# Fitting a helical minibinder to a plasmid maintenance killer protein

How can a small protein grip a surface that is greasy in one place and charged in the next? The site on this bacterial plasmid maintenance system killer protein sets methionine, leucine and alanine beside several acidic side chains. Covering nonpolar groups is generally favorable, but taking water away from a charge is costly unless a polar partner replaces it.

The target sequence: MIQTFADGATRRLFEDDRRRGFRGLDYERALMLLDALDAATSLAALRSLQATRLHALKGPHKGRWAMTVNARWRISFRFRAGNAGEVRIEDYHKG

The starting binder, 65 residues long, with two helices facing the site: MEFKERLEAEREKKKAAFGRFLQRFLEEDARSGGDVEFAAKFVAQTYEKTVERLERVARKILAAQ

The two are predicted to dock like this:
Amino acid sequence: MIQTFADGATRRLFEDDRRRGFRGLDYERALMLLDALDAATSLAALRSLQATRLHALKGPHKGRWAMTVNARWRISFRFRAGNAGEVRIEDYHKG
Amino acid sequence: MEFKERLEAEREKKKAAFGRFLQRFLEEDARSGGDVEFAAKFVAQTYEKTVERLERVARKILAAQ
């Protein structure tokens, strides 16, 4: 389940359906992926859903995972003991 | 009365659109080699969470009026 967000824009989208701050985001897919992340009890369950395109991040973001939303945007997060933290919708070009 | 009817209509429209997206997501997952039964069960579980969230959002909108 999602315990924390890394920014307010992501939190407001998930909690309030406030669709601002993500130019070109596929909002329906982003919200679906956030709901899937909130419902997940293990990272393995998310991995088994091939459409999430779950992958580990590297370099300065090592220890984080991401799911692809569309060409520009991904959802990154840390996952521990059945919980997601520091959840953020981020631009691939801005690390 | 008009506000209530508009809000319920918007909720149902969002649920239907989300349902169509879920169908597309399941088709994509299957095409990518995913386990169809696992994906269907997980999506059903996720849908329950989505409905709960949409109800919370709708109540927030009503409370702001």

All structures and changes in binding described here come from computation, not experiment. Each round makes one or more swaps in the template, meaning the best binder so far, and is judged against it.

## Helix 2 and the target's Asp35

Is the F18L+R53P variant worth pursuing for binding? No, it is predicted to bind far worse. In the template, binder Phe18 rests on target Met32, while binder Arg53 lies against target Phe14 and forms a salt bridge with Asp35. The variant cannot be placed reliably on the target, and this round alone cannot separate the two swaps.

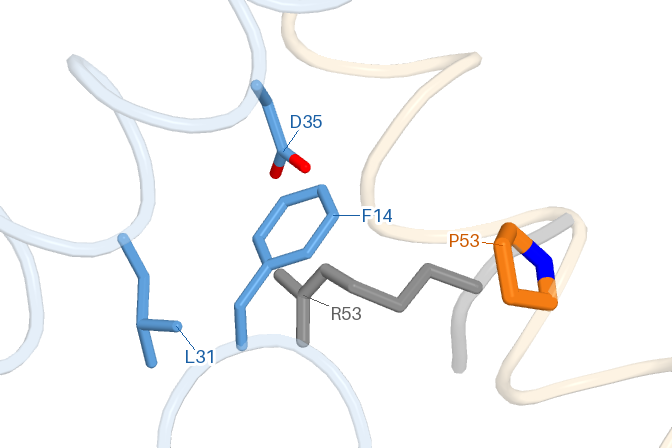
R53P laid onto the earlier design's pose, with the old side chain gray, the new one orange, and target Phe14, Leu31 and Asp35 blue. Throughout, dashed lines are the polar contacts of just the one model drawn; only those that persist from model to model count as bonds in the text.

What is the net effect on binding when the template takes T46K? A large predicted loss. Binder Thr46 sits against target Asp35 and Ala36, and with lysine there no convincing complex forms. A positive charge near aspartate might look attractive, but the space probably suits only a short side chain.

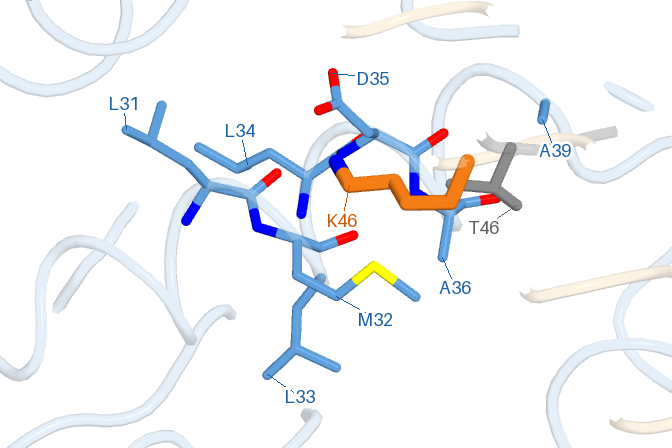
T46K laid onto the earlier design's pose, near target Met32, Asp35, Ala36 and Ala39.

Which word describes the binding consequence of R53P alone? Decline, and the predicted drop is steep. No dependable bound arrangement remains, so this swap suffices to do such damage without F18L. Proline cannot replace arginine's salt bridge to target Asp35 and, lacking a backbone amide hydrogen, probably disturbs helix 2 as well.

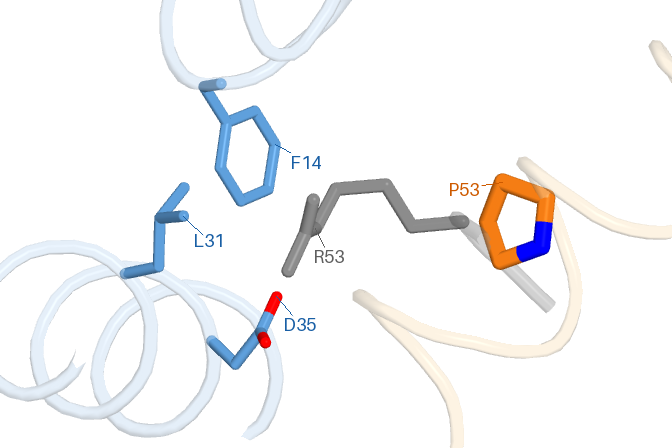
R53P laid onto the earlier design's pose, beside target Phe14, Leu31 and Asp35.

## Helix 1 and the target's Met32

Suppose F25Q is swapped in: is that an upgrade for binding? Yes, a large predicted upgrade, and the variant becomes the template. Binder Phe25 touches target Met32 and Ala51, whereas glutamine keeps only Ala51. Elsewhere, binder Ser32 gains a hydrogen bond to target Gln50, binder Phe42 reaches target Ala39 and Leu46, and binder Glu28 and Asp29 let go of target Ala51. The benefit may come from this wider resettling.

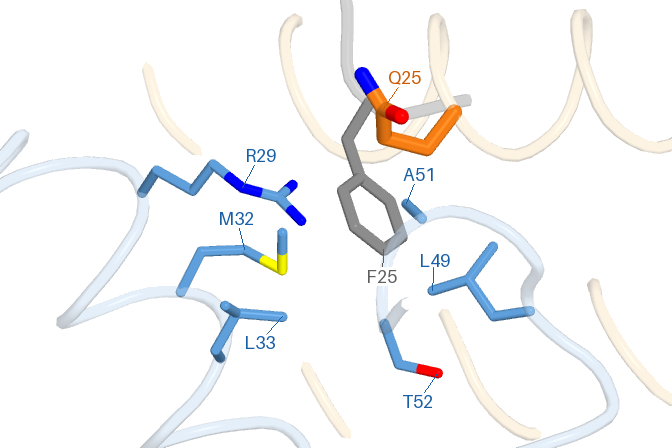
F25Q with target Arg29, Met32, Leu49 and Ala51.

Is L22M worth pursuing? Not for binding, which is predicted to stay about the same, so Leu22 remains. Methionine keeps leucine's contact with target Met32 and extends to Leu49, and binder Arg53 settles against target Asp35. These added contacts bring no evident advantage.

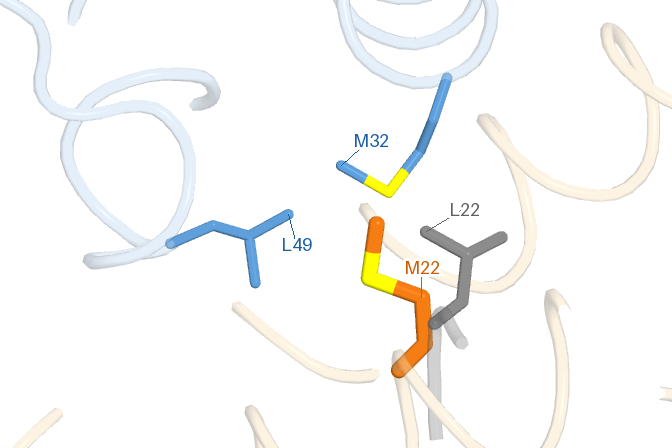
L22M beside target Met32 and Leu49.

## Helix 2 along the alanine patch and its acidic border

What does F42G+R56L do to binding on balance? It brings a heavy predicted loss, with no trustworthy placement on the target. Binder Phe42 covers target Ala36, Ala39, Ala40, Ala45 and Leu46, while binder Arg56 only grazes target Phe14. Glycine removes the ring and tends to loosen helices, making it the likelier cause, though neither swap is tested alone.

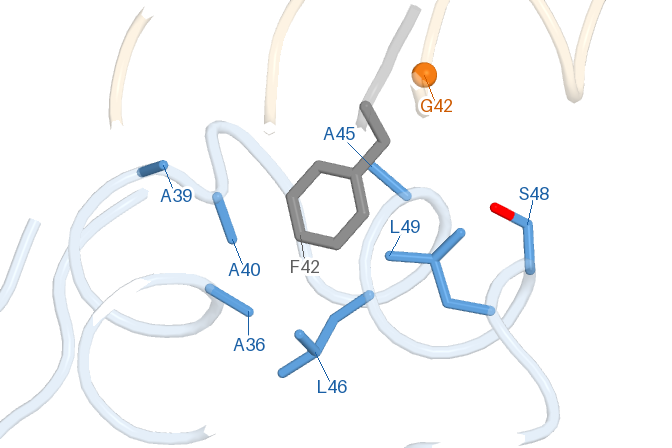
F42G among target Ala36, Ala39, Ala40, Ala45 and Leu46.

What follows for binding from L26V+K49I? Decline, predicted to be severe. Binder Leu26 just brushes target Leu49, but binder Lys49 lies along target Asp35, Asp38 and Ala39, pairing its charge with Asp38. The variant finds no clear binding position. Losing that salt bridge may matter, as may putting two beta-branched residues into helices.

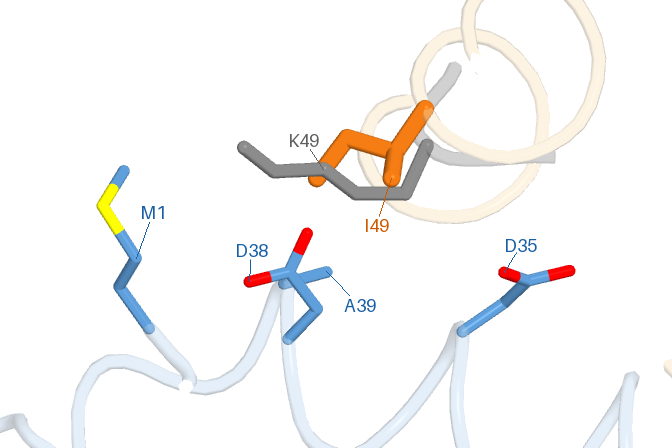
K49I near target Met1, Asp35, Asp38 and Ala39.

Would swapping in L22R+K49M be an upgrade? No, it is a major downgrade in predicted binding, and the modelled complex is too uncertain to read. Arginine puts a charge where binder Leu22 meets target Met32, while methionine keeps much of lysine's reach but cannot form its salt bridge to target Asp38. Either mismatch could contribute.

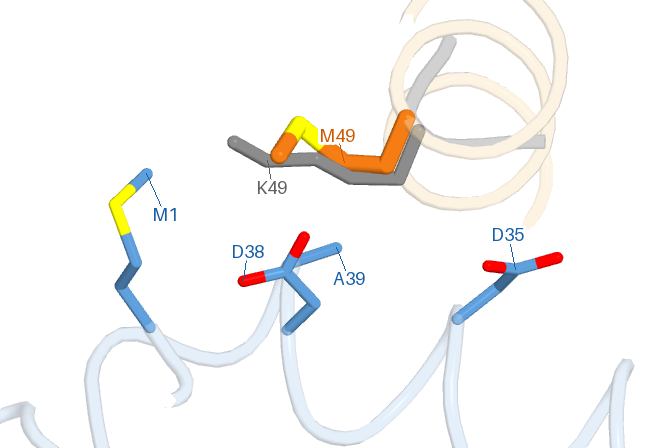
K49M near target Met1, Asp35, Asp38 and Ala39.

Does L22A+T50F merit pursuing for binding? No, predicted binding is essentially unchanged, and the template stays. Binder Ala22 falls short of target Met32, and binder Phe50 leans on target Asp35 where threonine offers a hydrogen bond. Binder Asp29 also loses its bond to the backbone of target Gln50. These contacts may be dispensable, or the new ring may offset their loss.

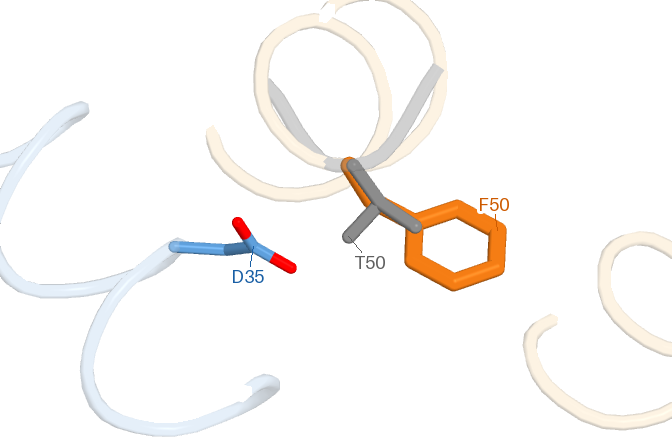
T50F beside target Asp35.

## The rim around the target's Ser48 and Ala51

What is the net effect of altering the template with E2T+F38M? A gain in predicted binding, and both swaps are carried forward. Binder position 2, in a loop, has no lasting target contact before or after. Binder Phe38 meets target Ala44, Ala45 and Ser48, while methionine meets only Ser48. The contacts do not explain the gain or show which swap supplies it.

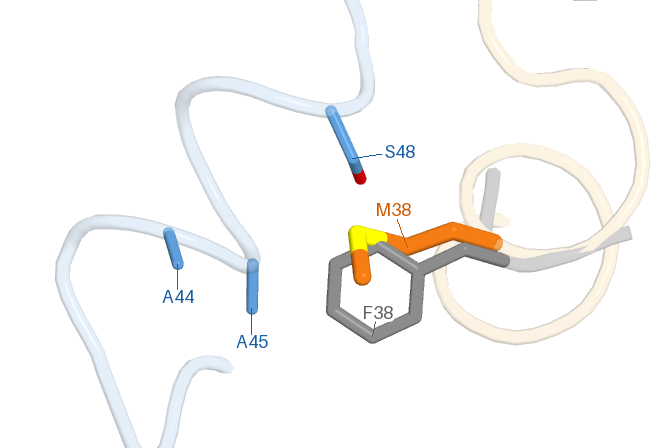
F38M with target Ala44, Ala45 and Ser48.

What verdict gives the binding consequence of K13R+Q25M? None, as the prediction is about level, and neither swap is kept. Binder position 13 stays clear of the target. Binder Met25 adds target Met32 and Leu49 to glutamine's contact with Ala51, and binder Asp29 regains a hydrogen bond to that alanine's backbone, all without apparent benefit.

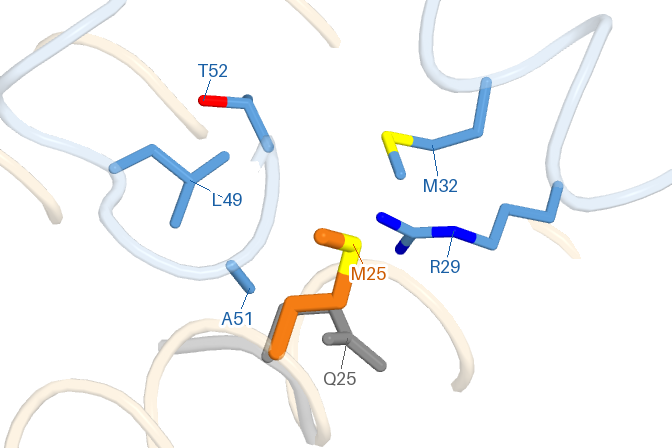
Q25M with target Met32, Leu49 and Ala51.

Suppose Q25W+M38L goes in: is binding upgraded? No, the prediction is more of a wash, and the template holds. Binder Trp25 spreads from target Ala51 onto Met32 and Leu33, binder Leu38 retains target Ser48, and binder Phe21 picks up target Glu28. Since tryptophan is tolerated here, bulk or greasiness alone seems unlikely to explain phenylalanine's poor showing at position 25.

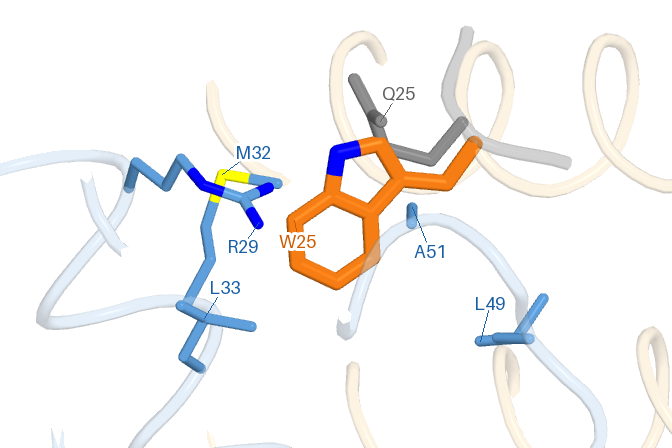
Q25W with target Met32, Leu33 and Ala51.

## The salt bridges of helix 2

Is K49R+K60Y worth pursuing for binding? No, it is expected to bind worse. Binder Arg49 preserves lysine's contacts, including the salt bridge to target Asp38. Binder Tyr60, however, gives up a salt bridge to target Asp16 and a hydrogen bond to the backbone of target Glu15. That is the more plausible source of the loss, which occurs despite a new bond from binder Arg56 to the backbone of target Phe14.

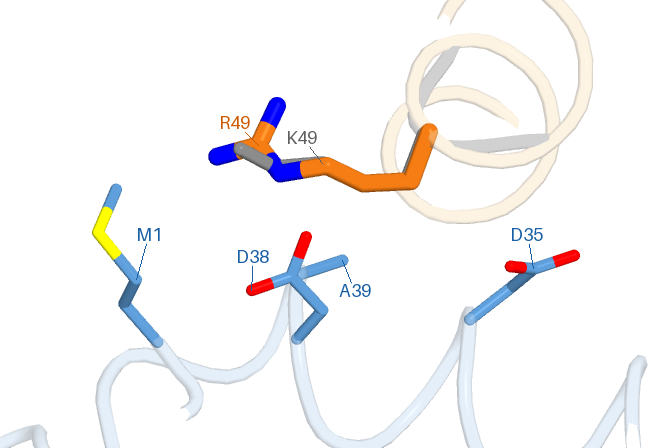
K49R near target Met1, Asp35, Asp38 and Ala39.

Where does L26S+R53K leave binding overall? At a large predicted loss, without a credible bound structure. Binder Leu26 hardly reaches target Leu49, whereas binder Arg53 lies on target Phe14 and Leu31 and pairs with Asp35. Lysine keeps the charge but lacks arginine's flat, hydrogen-bonding head. That shape may matter, although serine at 26 could also weaken the binder's own fold.

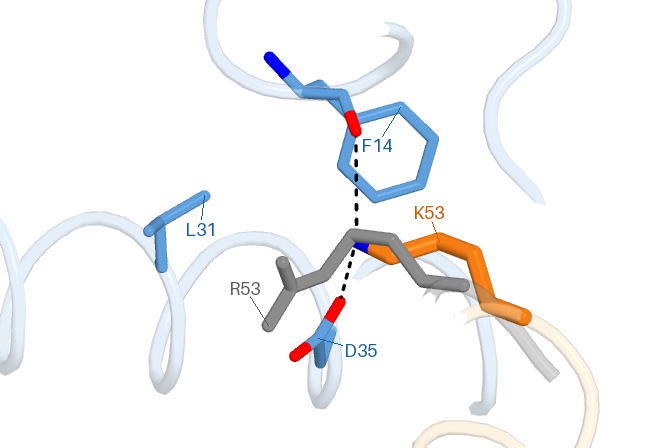
R53K beside target Phe14, Leu31 and Asp35.

How would one word sum up M38W+K60Y for binding? Decline, and a sharp one in the prediction, which leaves the binder's position unresolved. Tyrosine again removes the charge that pairs with target Asp16, and tryptophan puts a broad ring where binder Met38 meets target Ser48. Crowding at that rim may add to the damage, but is not shown directly.

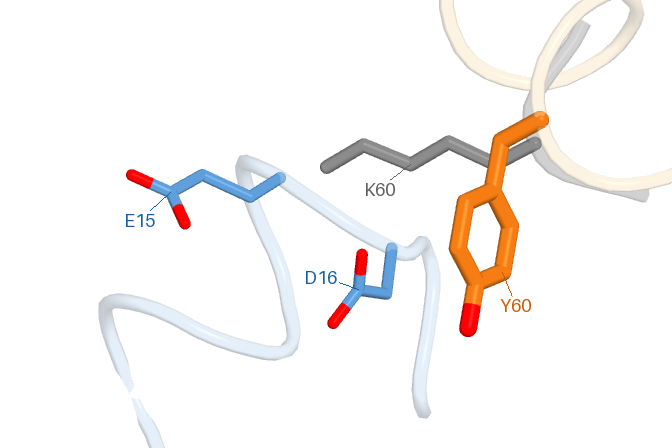
K60Y laid onto the earlier design's pose, beside target Glu15 and Asp16.

## Helix 1 across the target's Glu28 and Met32

If A17H+F21M is swapped in, is that an upgrade? Yes, predicted binding improves, and the pair joins the template. Binder Ala17 has no stable target contact, but histidine reaches target Glu28. Binder Met21 keeps phenylalanine's contact with target Met32 and trades target Arg29 for Glu28, while binder Gln25 now also touches Met32. Better coverage of this stretch may explain the gain, though neither swap can be credited alone.

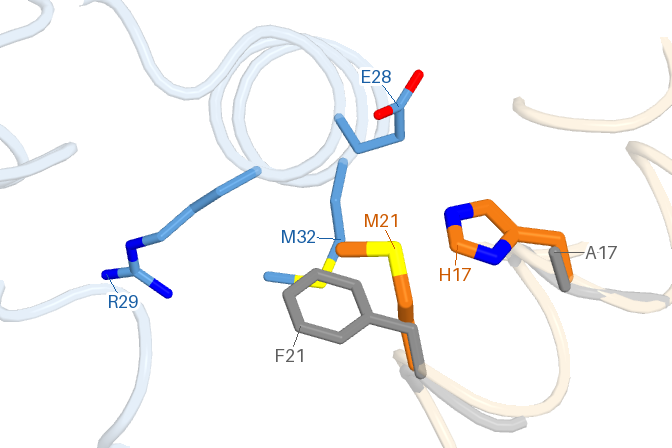
A17H+F21M with target Glu28, Arg29 and Met32.

Is L22R by itself worth pursuing? No, its computed binding is worse. Arginine loses leucine's contact with target Met32. Binder Phe18 also leaves target Glu28 and Leu31, and binder Met21 leaves that same glutamate, which now pairs with binder Lys14 but sits near the like charge of binder Glu10. Binder Gln25 gains a bond to the backbone of target Ser48. Since alanine at 22 is tolerated alongside T50F, the trouble probably lies more in the long, charged side chain than in the missing leucine.

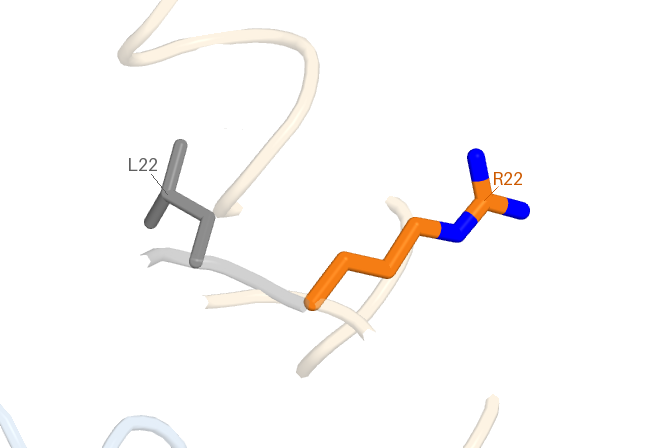
L22R with the old binder laid onto the new pose and no target residue close enough to be drawn.

What net effect does F18I have on binding? None to speak of in the prediction, so Phe18 stays. Its ring spans target Glu28, Leu31 and Met32, while isoleucine holds only Met32. Binder Gln25 slips off that methionine, and binder Lys14 approaches the like charge of target Arg19. The contacts do not reveal why this costs so little.

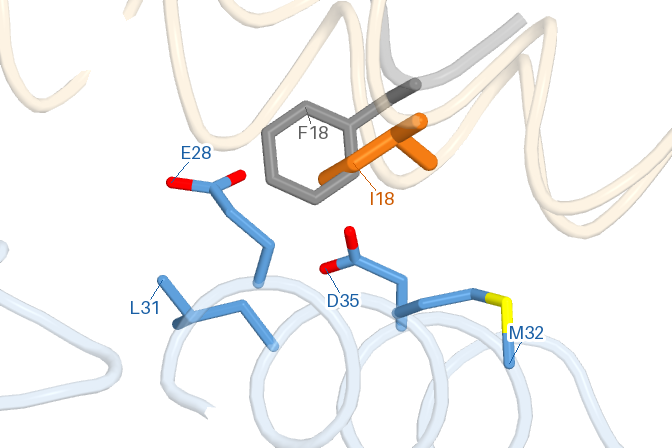
F18I with target Glu28, Leu31, Met32 and Asp35.

What is the binding consequence of A16K+Q25E? None, with predicted binding about equal and the template retained. Binder position 16 makes no persistent target contact either way, and binder Glu25 touches target Met32 and Ala51 just as glutamine does. Their similar shapes may account for the tie.

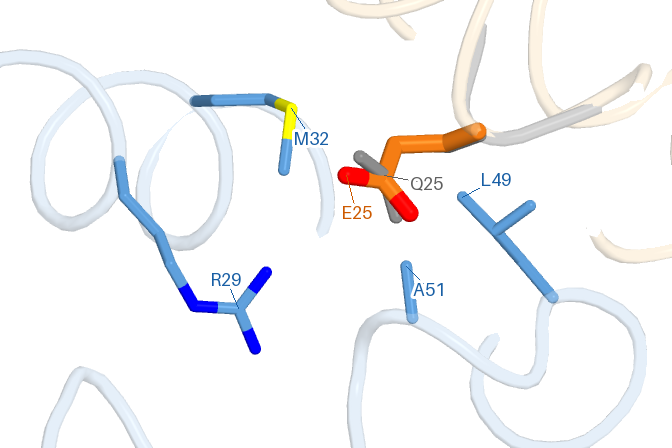
Q25E with target Arg29, Met32, Leu49 and Ala51.

## The whole interface

Which design comes out best? The one carrying E2T+A17H+F21M+F25Q+F38M, which is predicted to bind far better than the start and has a confidently modelled interface.

Its sequence: MTFKERLEAEREKKKAHFGRMLQRQLEEDARSGGDVEMAAKFVAQTYEKTVERLERVARKILAAQ

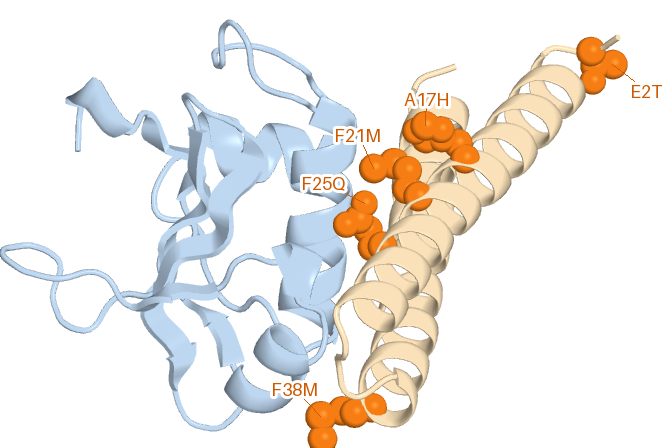
The whole final complex, with the target pale blue, the binder pale orange and the side chains that differ from the start as orange spheres.

What does this target want from a binder? On binder helix 2, the predictions favor a broad nonpolar residue, Phe42, over the alanine patch and a compact Thr46 beside it. They also favor positive partners for the acidic residues: binder Lys49, Arg53 and Lys60 for target Asp38, Asp35 and Asp16, respectively. Much of this evidence comes from paired swaps, so the individual roles are inferred.

On binder helix 1, the predictions favor nonpolar side chains at 18, 21 and 22 around target Met32, with the binder's His17 and Met21 together meeting target Glu28. Glutamine is much preferred to phenylalanine at binder position 25, though variants bearing methionine, tryptophan or glutamate do about as well as glutamine. Methionine or leucine appears to serve at binder position 38.

The predictions argue against proline at binder position 53, lysine at 46 and arginine at 22, each unfavorable on its own. Less directly, they warn against removing the ring at 42 or disturbing the salt bridges of helix 2, and they show that extra contacts alone need not improve modelled binding.